# Editing a nanobody against a tRNA-guanine transglycosylase-like protein

The target is a tRNA-guanine(15) transglycosylase-like domain-containing protein from Methanobacteriaceae.

Target sequence: MKNIKKIKSKNNNNKISWRQKSMIKIKSHDGPARLGQLDDTITPTVIDYKSVKKAECVKMPYKIQEEIAEEYVKQTIELAKNEENKDKYAVIQGAQYTDLRVKCAKELEKDGYTKLIFANSDELLRNPKELLDIIIACRENLNATTALYFPFAPTQMLAILTYIGIDIFDNSRAIYESQNNNLMTTTNVYPYENYRIAEDILEENINQLNFAIKEIQENIKNKTLRNLTEQKAATSPEAMTLHRLLDKNHGDYLLKYTQLY

Starting nanobody, numbered sequentially along the chain: QVQLVESGGALVQPGGSLRLSCAASGRTFIIGSARWYRQAPGKEREWVAYILLSGDFKLYEDSVKGRFTISRDDARNTVYLQMNSLKPEDTAVYYCAARKRFTPSNNYYWGQGTQVTVSS

Backbone model:
Amino acid sequence: MKNIKKIKSKNNNNKISWRQKSMIKIKSHDGPARLGQLDDTITPTVIDYKSVKKAECVKMPYKIQEEIAEEYVKQTIELAKNEENKDKYAVIQGAQYTDLRVKCAKELEKDGYTKLIFANSDELLRNPKELLDIIIACRENLNATTALYFPFAPTQMLAILTYIGIDIFDNSRAIYESQNNNLMTTTNVYPYENYRIAEDILEENINQLNFAIKEIQENIKNKTLRNLTEQKAATSPEAMTLHRLLDKNHGDYLLKYTQLY
Amino acid sequence: QVQLVESGGALVQPGGSLRLSCAASGRTFIIGSARWYRQAPGKEREWVAYILLSGDFKLYEDSVKGRFTISRDDARNTVYLQMNSLKPEDTAVYYCAARKRFTPSNNYYWGQGTQVTVSS
């Protein structure tokens, strides 16, 4: 109930309920990672990317001059301010610039949004230093109850992205990989060009994605998520690079949230 | 090659004030968004303040909030850190770091630092 937007009506018995914005109710954590609930769903979770309703934003390339990125972020904030339904997702724009992303995220939260999407997620995955800098800086500058949504993540990245504070993923990468005849296991993505499973591969990739998320949830409960991230990184050079950069550059962030309760 | 130069560091008594400046040498480096960092003896360098390219957005580390103000003067191509109500724990070498304008680069360029000492 508390995570579902109510329409105006009479109160619990006879009055219009006020609009409630969906926000994460944190249940527990393992370092910066959080196990929580958003509406009817335990987080971290995978959603259908087609079901996401977003406030309008100004899209921009990942590599763009800071002057232009700042102007597009300003316009994005103004478009989001004019949106009446603050239970929509809002997009964190700002290209490759960490502090511009923080400005965008803080202004969107100030304006009433509680569910935020990282723009340019595919480019961020290919730029591990900026990926970490941007997500961590946003997490540190937002309320803990504000949900962070990272689109298009492959399964090997889910654990480490959750570990640094991502709450929501989607099925868009599973769909993309299925269209390219790639198998997404809970650990990595593998090409299967000689494999004849086209009508089944999407269902399998979605099942694998769902298993990966449940595994992450259990490791948060057990305080073993860091170990899981290391396991998933063992067969993924990209995830291993993120892991090494996280420890090199963001040790204070990890210590802040990994202390005994 | 250093293109940013900090100045204004000094010895000052507790409760005093200082203004640090960060200026770019020559006309080829136009300061974009900028940051101040500090490093106390035996400690890791820590972030202090941030100012966006336009000056419309600023962030401060909690321990300096309300005491320090970051600002910029684009006509002089200079960034400032006004430090008020200085405490002994503010003693550090202060570094300016800035992006170069009119490039799609995320790189920060650093100055050499200026010493601030707060002591009686």

All structures and binding outcomes here are computed predictions, not measurements.

## Trial 1: S33->H/L52->Y/S105->M

What follows from a larger side chain in each of the binder's CDR loops?

Prediction: Binding is expected to weaken sharply. Originally, S33 hydrogen-bonds to target E66, L52 rests against target E70, L100 and K103, and S105 is peripheral. The variant cannot be placed reliably, so crowding is only a possible explanation.

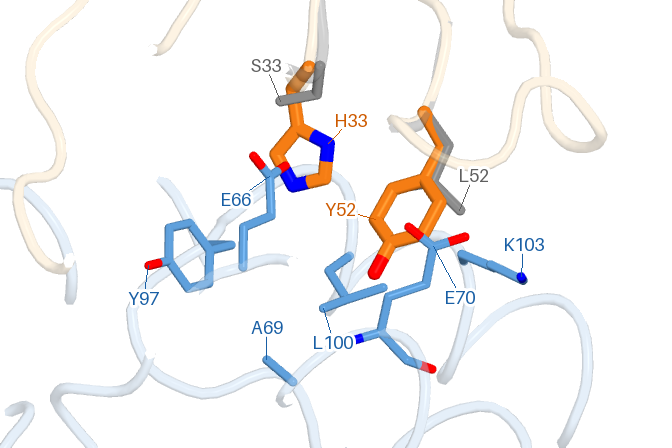
L52->Y/S33->H overlaid on the earlier pose, with old side chains gray, new ones orange, and target residues, including E66 and E70, blue. Here and below, any dashes link polar atoms that lie close in one sampled model; the text goes by what most predictions agree on, which may be fewer bonds.

## Trial 2: N106->L

Can leucine replace this CDR3 asparagine?

Prediction: The edit is expected to hurt. N106 hydrogen-bonds to the target's Q96 backbone and E130. Leucine lies against target Q96 and Y97 but lacks a polar group, which probably explains the loss.

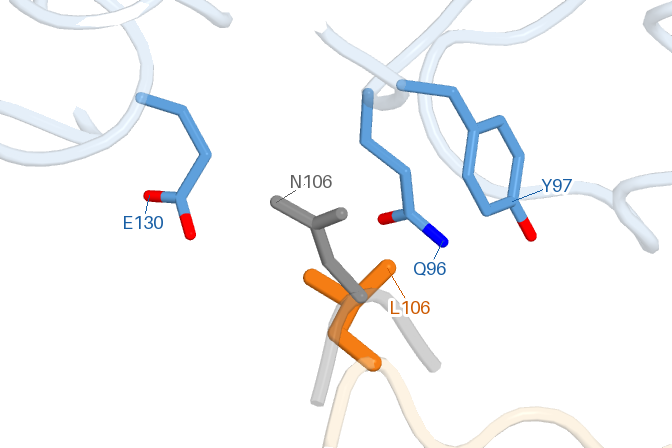
N106->L beside target Q96, Y97 and E130.

## Trial 3: T103->S

Does removing a methyl group from CDR3 matter?

Prediction: The predicted effect is negative. T103 only grazes the target. S103 gains a backbone hydrogen bond to target Y97, but binder P104 loses contact with target I64, suggesting that threonine helps shape the loop.

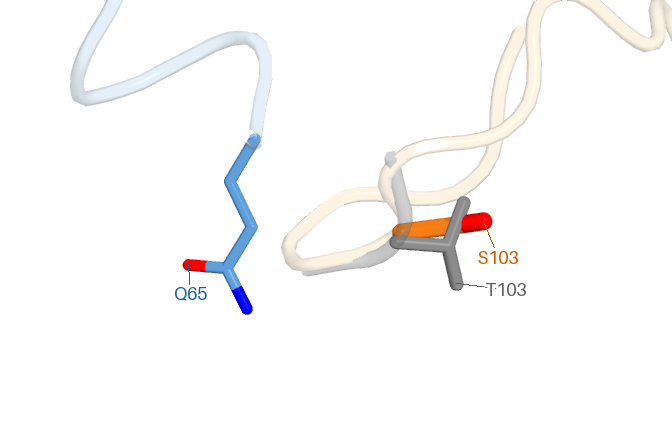
T103->S beside target Q65.

## Trial 4: P104->V

How does valine compare with proline in CDR3?

Prediction: It is predicted to strengthen binding greatly. Valine keeps proline's contact with target I64 and backbone hydrogen bond to Q96, and also reaches K63. Its branched hydrocarbon may fit this target loop better. Binder L52 also gains contact with target D99. This variant becomes the current lead.

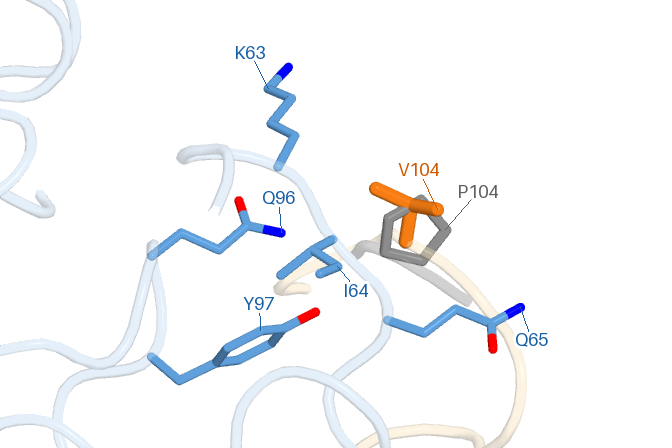
P104->V beside target K63, I64 and Q96.

## Trial 5: L53->R/F102->Y/V104->T

What if CDR2 gains a positive charge and CDR3 gains hydroxyls?

Prediction: The variant comes out far behind. R53 forms a salt bridge with target E70, but binder S54 loses its backbone hydrogen bond there. Y102 preserves phenylalanine's contacts, while T104 trades target K63 for Q65. No single edit can be blamed.

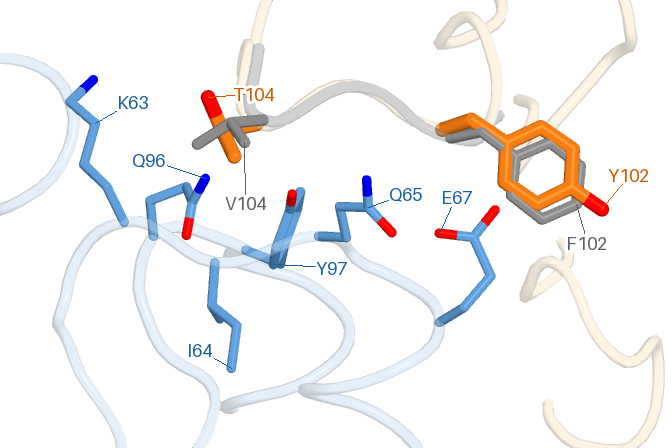
V104->T/F102->Y beside target K63, I64 and E67.

## Trial 6: Y50->N/F57->D/V104->D

Do small polar and acidic residues suit CDR2 and CDR3?

Prediction: Together they are predicted to weaken binding. N50 replaces packing against target D99 with a hydrogen bond, and D104 retains valine's contacts. D57 forms a salt bridge with target K103 but leaves K106 and sits near E70, where repulsion may offset the gain.

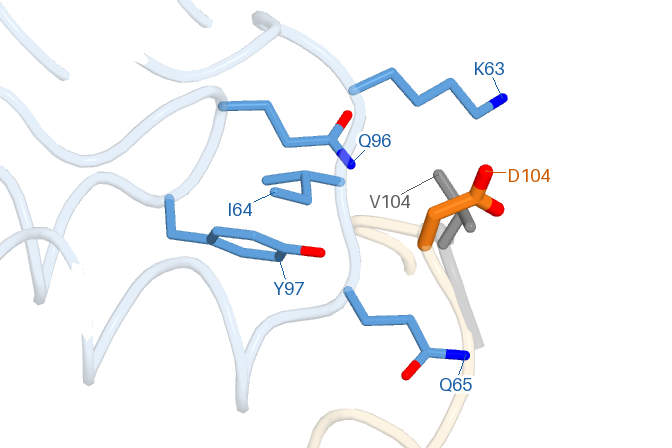
V104->D beside target K63, I64 and Q96.

## Trial 7: Y50->F/F57->W/L59->F

How does a more aromatic CDR2 fare?

Prediction: The predicted effect is strongly negative. F50 stays against target D99, W57 leaves K106 for V73, K74 and I77, and F59 meets K103. Binder F102, however, loses its backbone hydrogen bond to target E67, so the added bulk may unsettle CDR3.

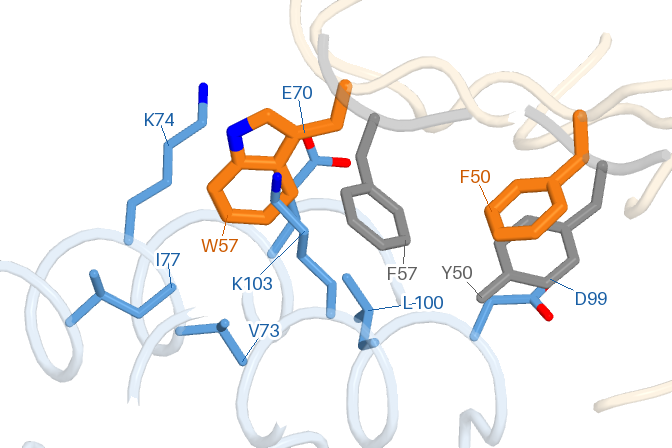
F57->W/Y50->F beside target K74, I77, D99 and K103.

## Trial 8: R101->S/N106->K

What happens when a positive charge moves along CDR3?

Prediction: This is expected to hurt badly. The edits remove R101, which forms a salt bridge with target E67, and N106, which hydrogen-bonds to target Q96 and E130. No dependable pose emerges to show what their replacements do.

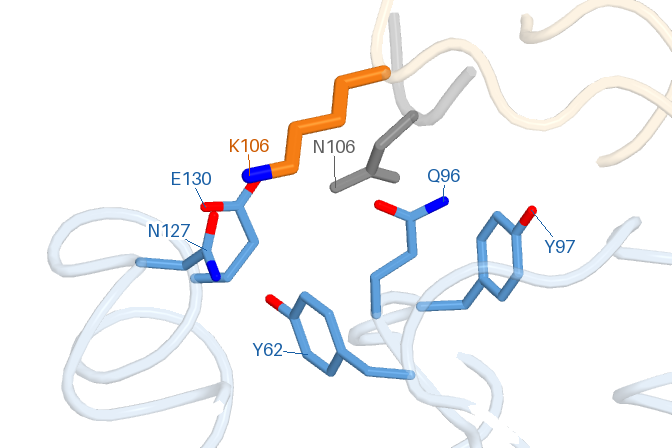
N106->K overlaid on the earlier pose, beside target Q96 and E130.

## Trial 9: L52->F/F102->S

What if CDR2 gains a ring and CDR3 gives one up?

Prediction: Modelled binding weakens greatly. F52 touches the same target residues as leucine. S102 hydrogen-bonds to target E67 where the ring had rested, and binder R101 loses its salt bridge to E67. Disruption around that glutamate may be the cost.

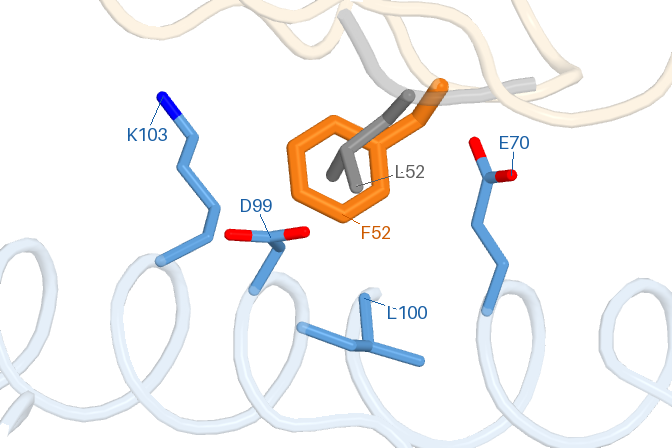
L52->F beside target E70, D99, L100 and K103.

## Trial 10: L53->W/F102->R/T103->S

How does tryptophan in CDR2 combine with arginine and serine in CDR3?

Prediction: The combination falls far behind the current lead. Binder positions 53 and 54 lose backbone hydrogen bonds to target E70. R102 keeps the backbone bond to target E67 but gives up the ring's packing without forming a salt bridge. S103 remains peripheral.

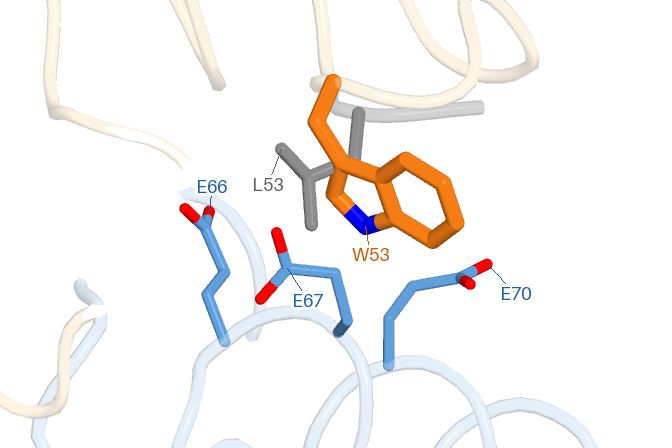
L53->W beside target E66, E67 and E70.

## Trial 11: L52->T/L53->P/Y108->W

What comes of smaller CDR2 residues and a larger CDR3 ring?

Prediction: These edits are expected to help. T52 gives up leucine's contacts with target D99, L100 and K103 but hydrogen-bonds to E70. P53 stays against target E66 and E67, losing a backbone bond to E70, and W108 loses tyrosine's hydrogen bond to D99.

Binder Y50 now hydrogen-bonds to target E66, and binder D56 leans on target K74, so CDR2 may sit better along this helix. All three edits join the current lead.

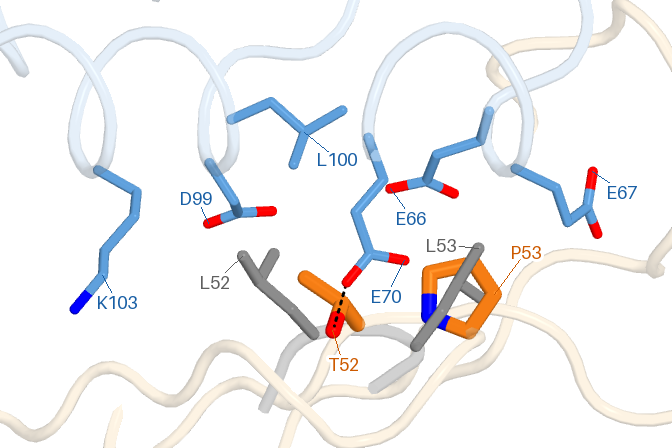
L52->T/L53->P beside target E66, E67 and E70.

## Trial 12: N106->H

Can histidine, also polar, stand in for this CDR3 asparagine?

Prediction: It comes out behind. H106 hydrogen-bonds to target Q96 and touches Y97, but the bond to E130 disappears, as it did with leucine. Asparagine's compact amide seems better suited to linking Q96 and E130.

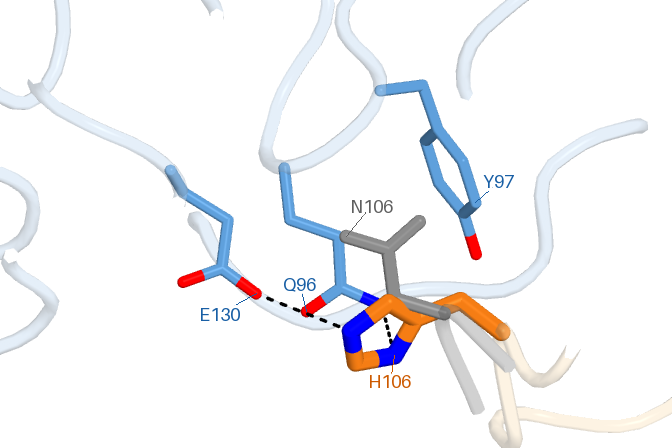
N106->H beside target Q96, Y97 and E130.

## Trial 13: L59->Y

What does tyrosine do at this CDR2 position?

Prediction: It is predicted to weaken binding severely. In the current lead, L59 nestles against target D99, V102 and K103. A ring may be too large there, though the variant's placement is too uncertain to confirm this.

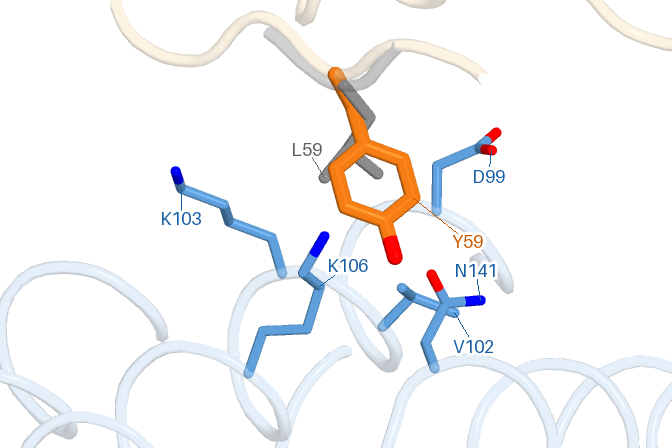
L59->Y overlaid on the earlier pose, beside target D99, V102 and K103.

## Trial 14: S33->G/D56->N

What if CDR1 sheds a side chain and CDR2 a negative charge?

Prediction: The predicted effect is large and negative. S33's hydrogen bond to target E66 and D56's salt bridge with target K74 vanish, and the binder shifts. Neither replacement holds a lasting contact, suggesting that one or both original residues anchor the pose.

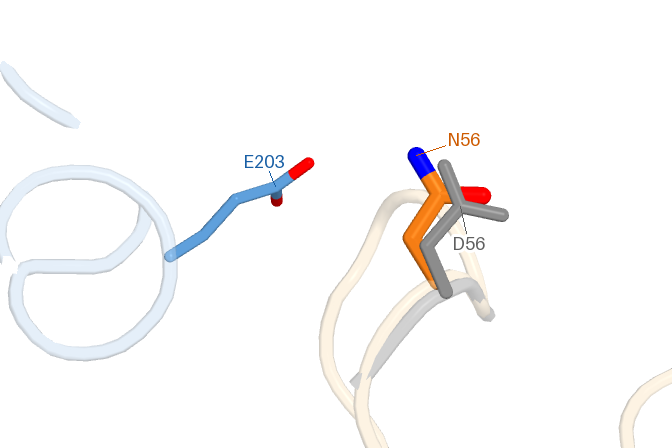
D56->N near target E203, with the old binder overlaid on the new pose.

## Trial 15: I30->S/K100->Q

How do neutral polar residues fare at these CDR1 and CDR3 positions?

Prediction: The pair comes out ahead and is carried into the current lead. Neither position consistently touches the target before or after, so contacts do not explain the gain.

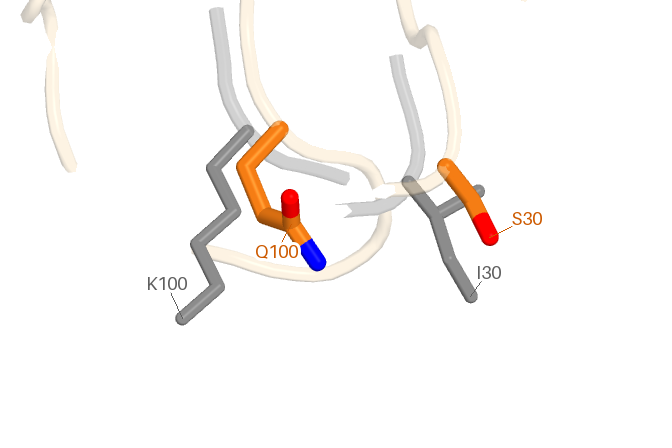
I30->S/K100->Q, with no target residue near enough to draw.

## Trial 16: R101->T/F102->V

Do short, branched side chains suit this stretch of CDR3?

Prediction: They are expected to hurt greatly. R101 now only brushes target E67, whereas F102 lies against it and makes backbone hydrogen bonds to target Q65 and E67. Losing the ring could matter, but the edits come together and yield no trustworthy pose.

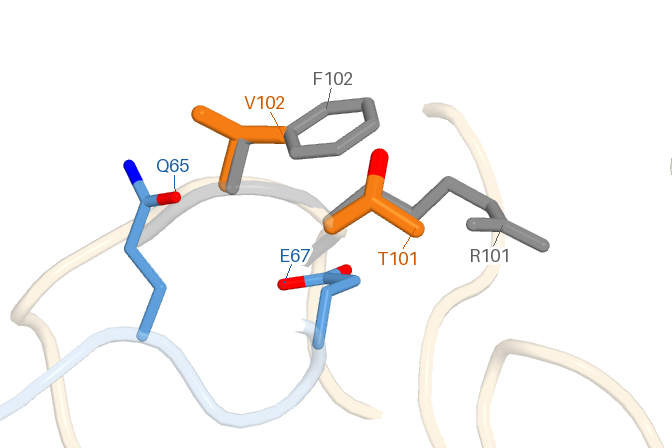
F102->V/R101->T overlaid on the earlier pose, beside target Q65 and E67.

## Trial 17: S33->H/L59->Q/F102->Y

What does a new polar side chain in each CDR bring?

Prediction: Binding is predicted to be much weaker. The edits alter the binder's partners for target E66 (S33), V102 (L59) and E67 (F102). With the variant's position unresolved, the cause stays open.

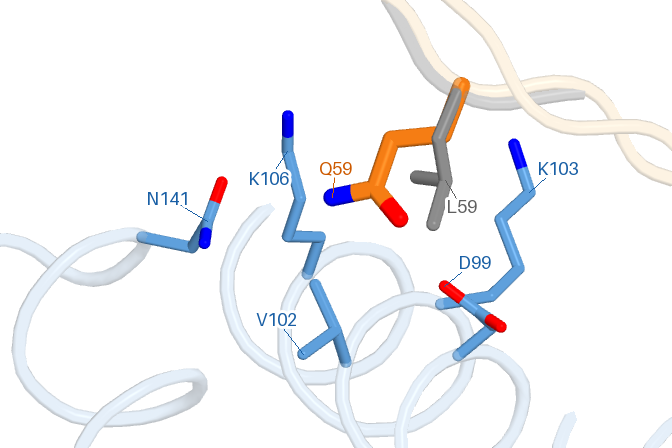
L59->Q overlaid on the earlier pose, beside target D99, V102 and K103.

## The final design and what this target wants

The best design comes from trial 15. It carries I30->S/L52->T/L53->P/K100->Q/P104->V/Y108->W and is far ahead of the start in the prediction.

Final sequence: QVQLVESGGALVQPGGSLRLSCAASGRTFSIGSARWYRQAPGKEREWVAYITPSGDFKLYEDSVKGRFTISRDDARNTVYLQMNSLKPEDTAVYYCAARQRFTVSNNWYWGQGTQVTVSS

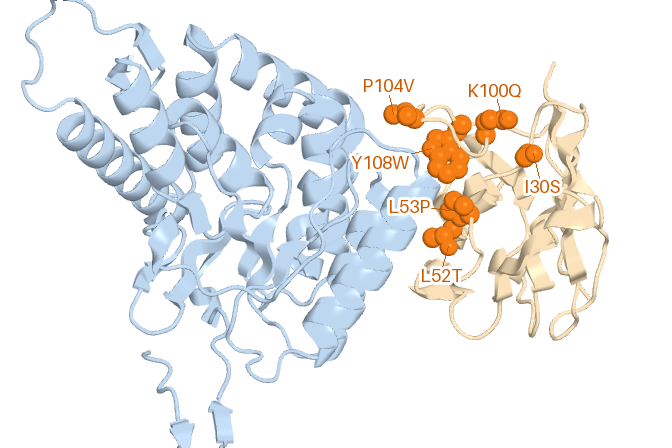
The final complex, with the target pale blue, the binder pale orange and changed side chains as orange spheres.

Along the target helix bearing E66, E70 and K74, the predictions favor hydrogen bonds from binder S33, Y50, T52 and S54, salt bridges from R99 and D56, and compact packing from P53. Binder F57 spans toward the neighboring helix, where L59 supplies aliphatic packing and R35 pairs with target D99. Most of these roles are inferred from modelled contacts rather than isolated edits.

In CDR3, the predictions favor valine at 104 against target K63 and I64, asparagine at 106 between target Q96 and E130, and threonine at 103. Phenylalanine at 102 also looks worth keeping against target E67, though it is only ever replaced alongside other edits.

The predictions argue against tyrosine at binder position 59 and, less directly, against bulky residues at 33, 52 and 53. They also caution against adding a salt bridge or extra packing at the expense of existing backbone hydrogen bonds.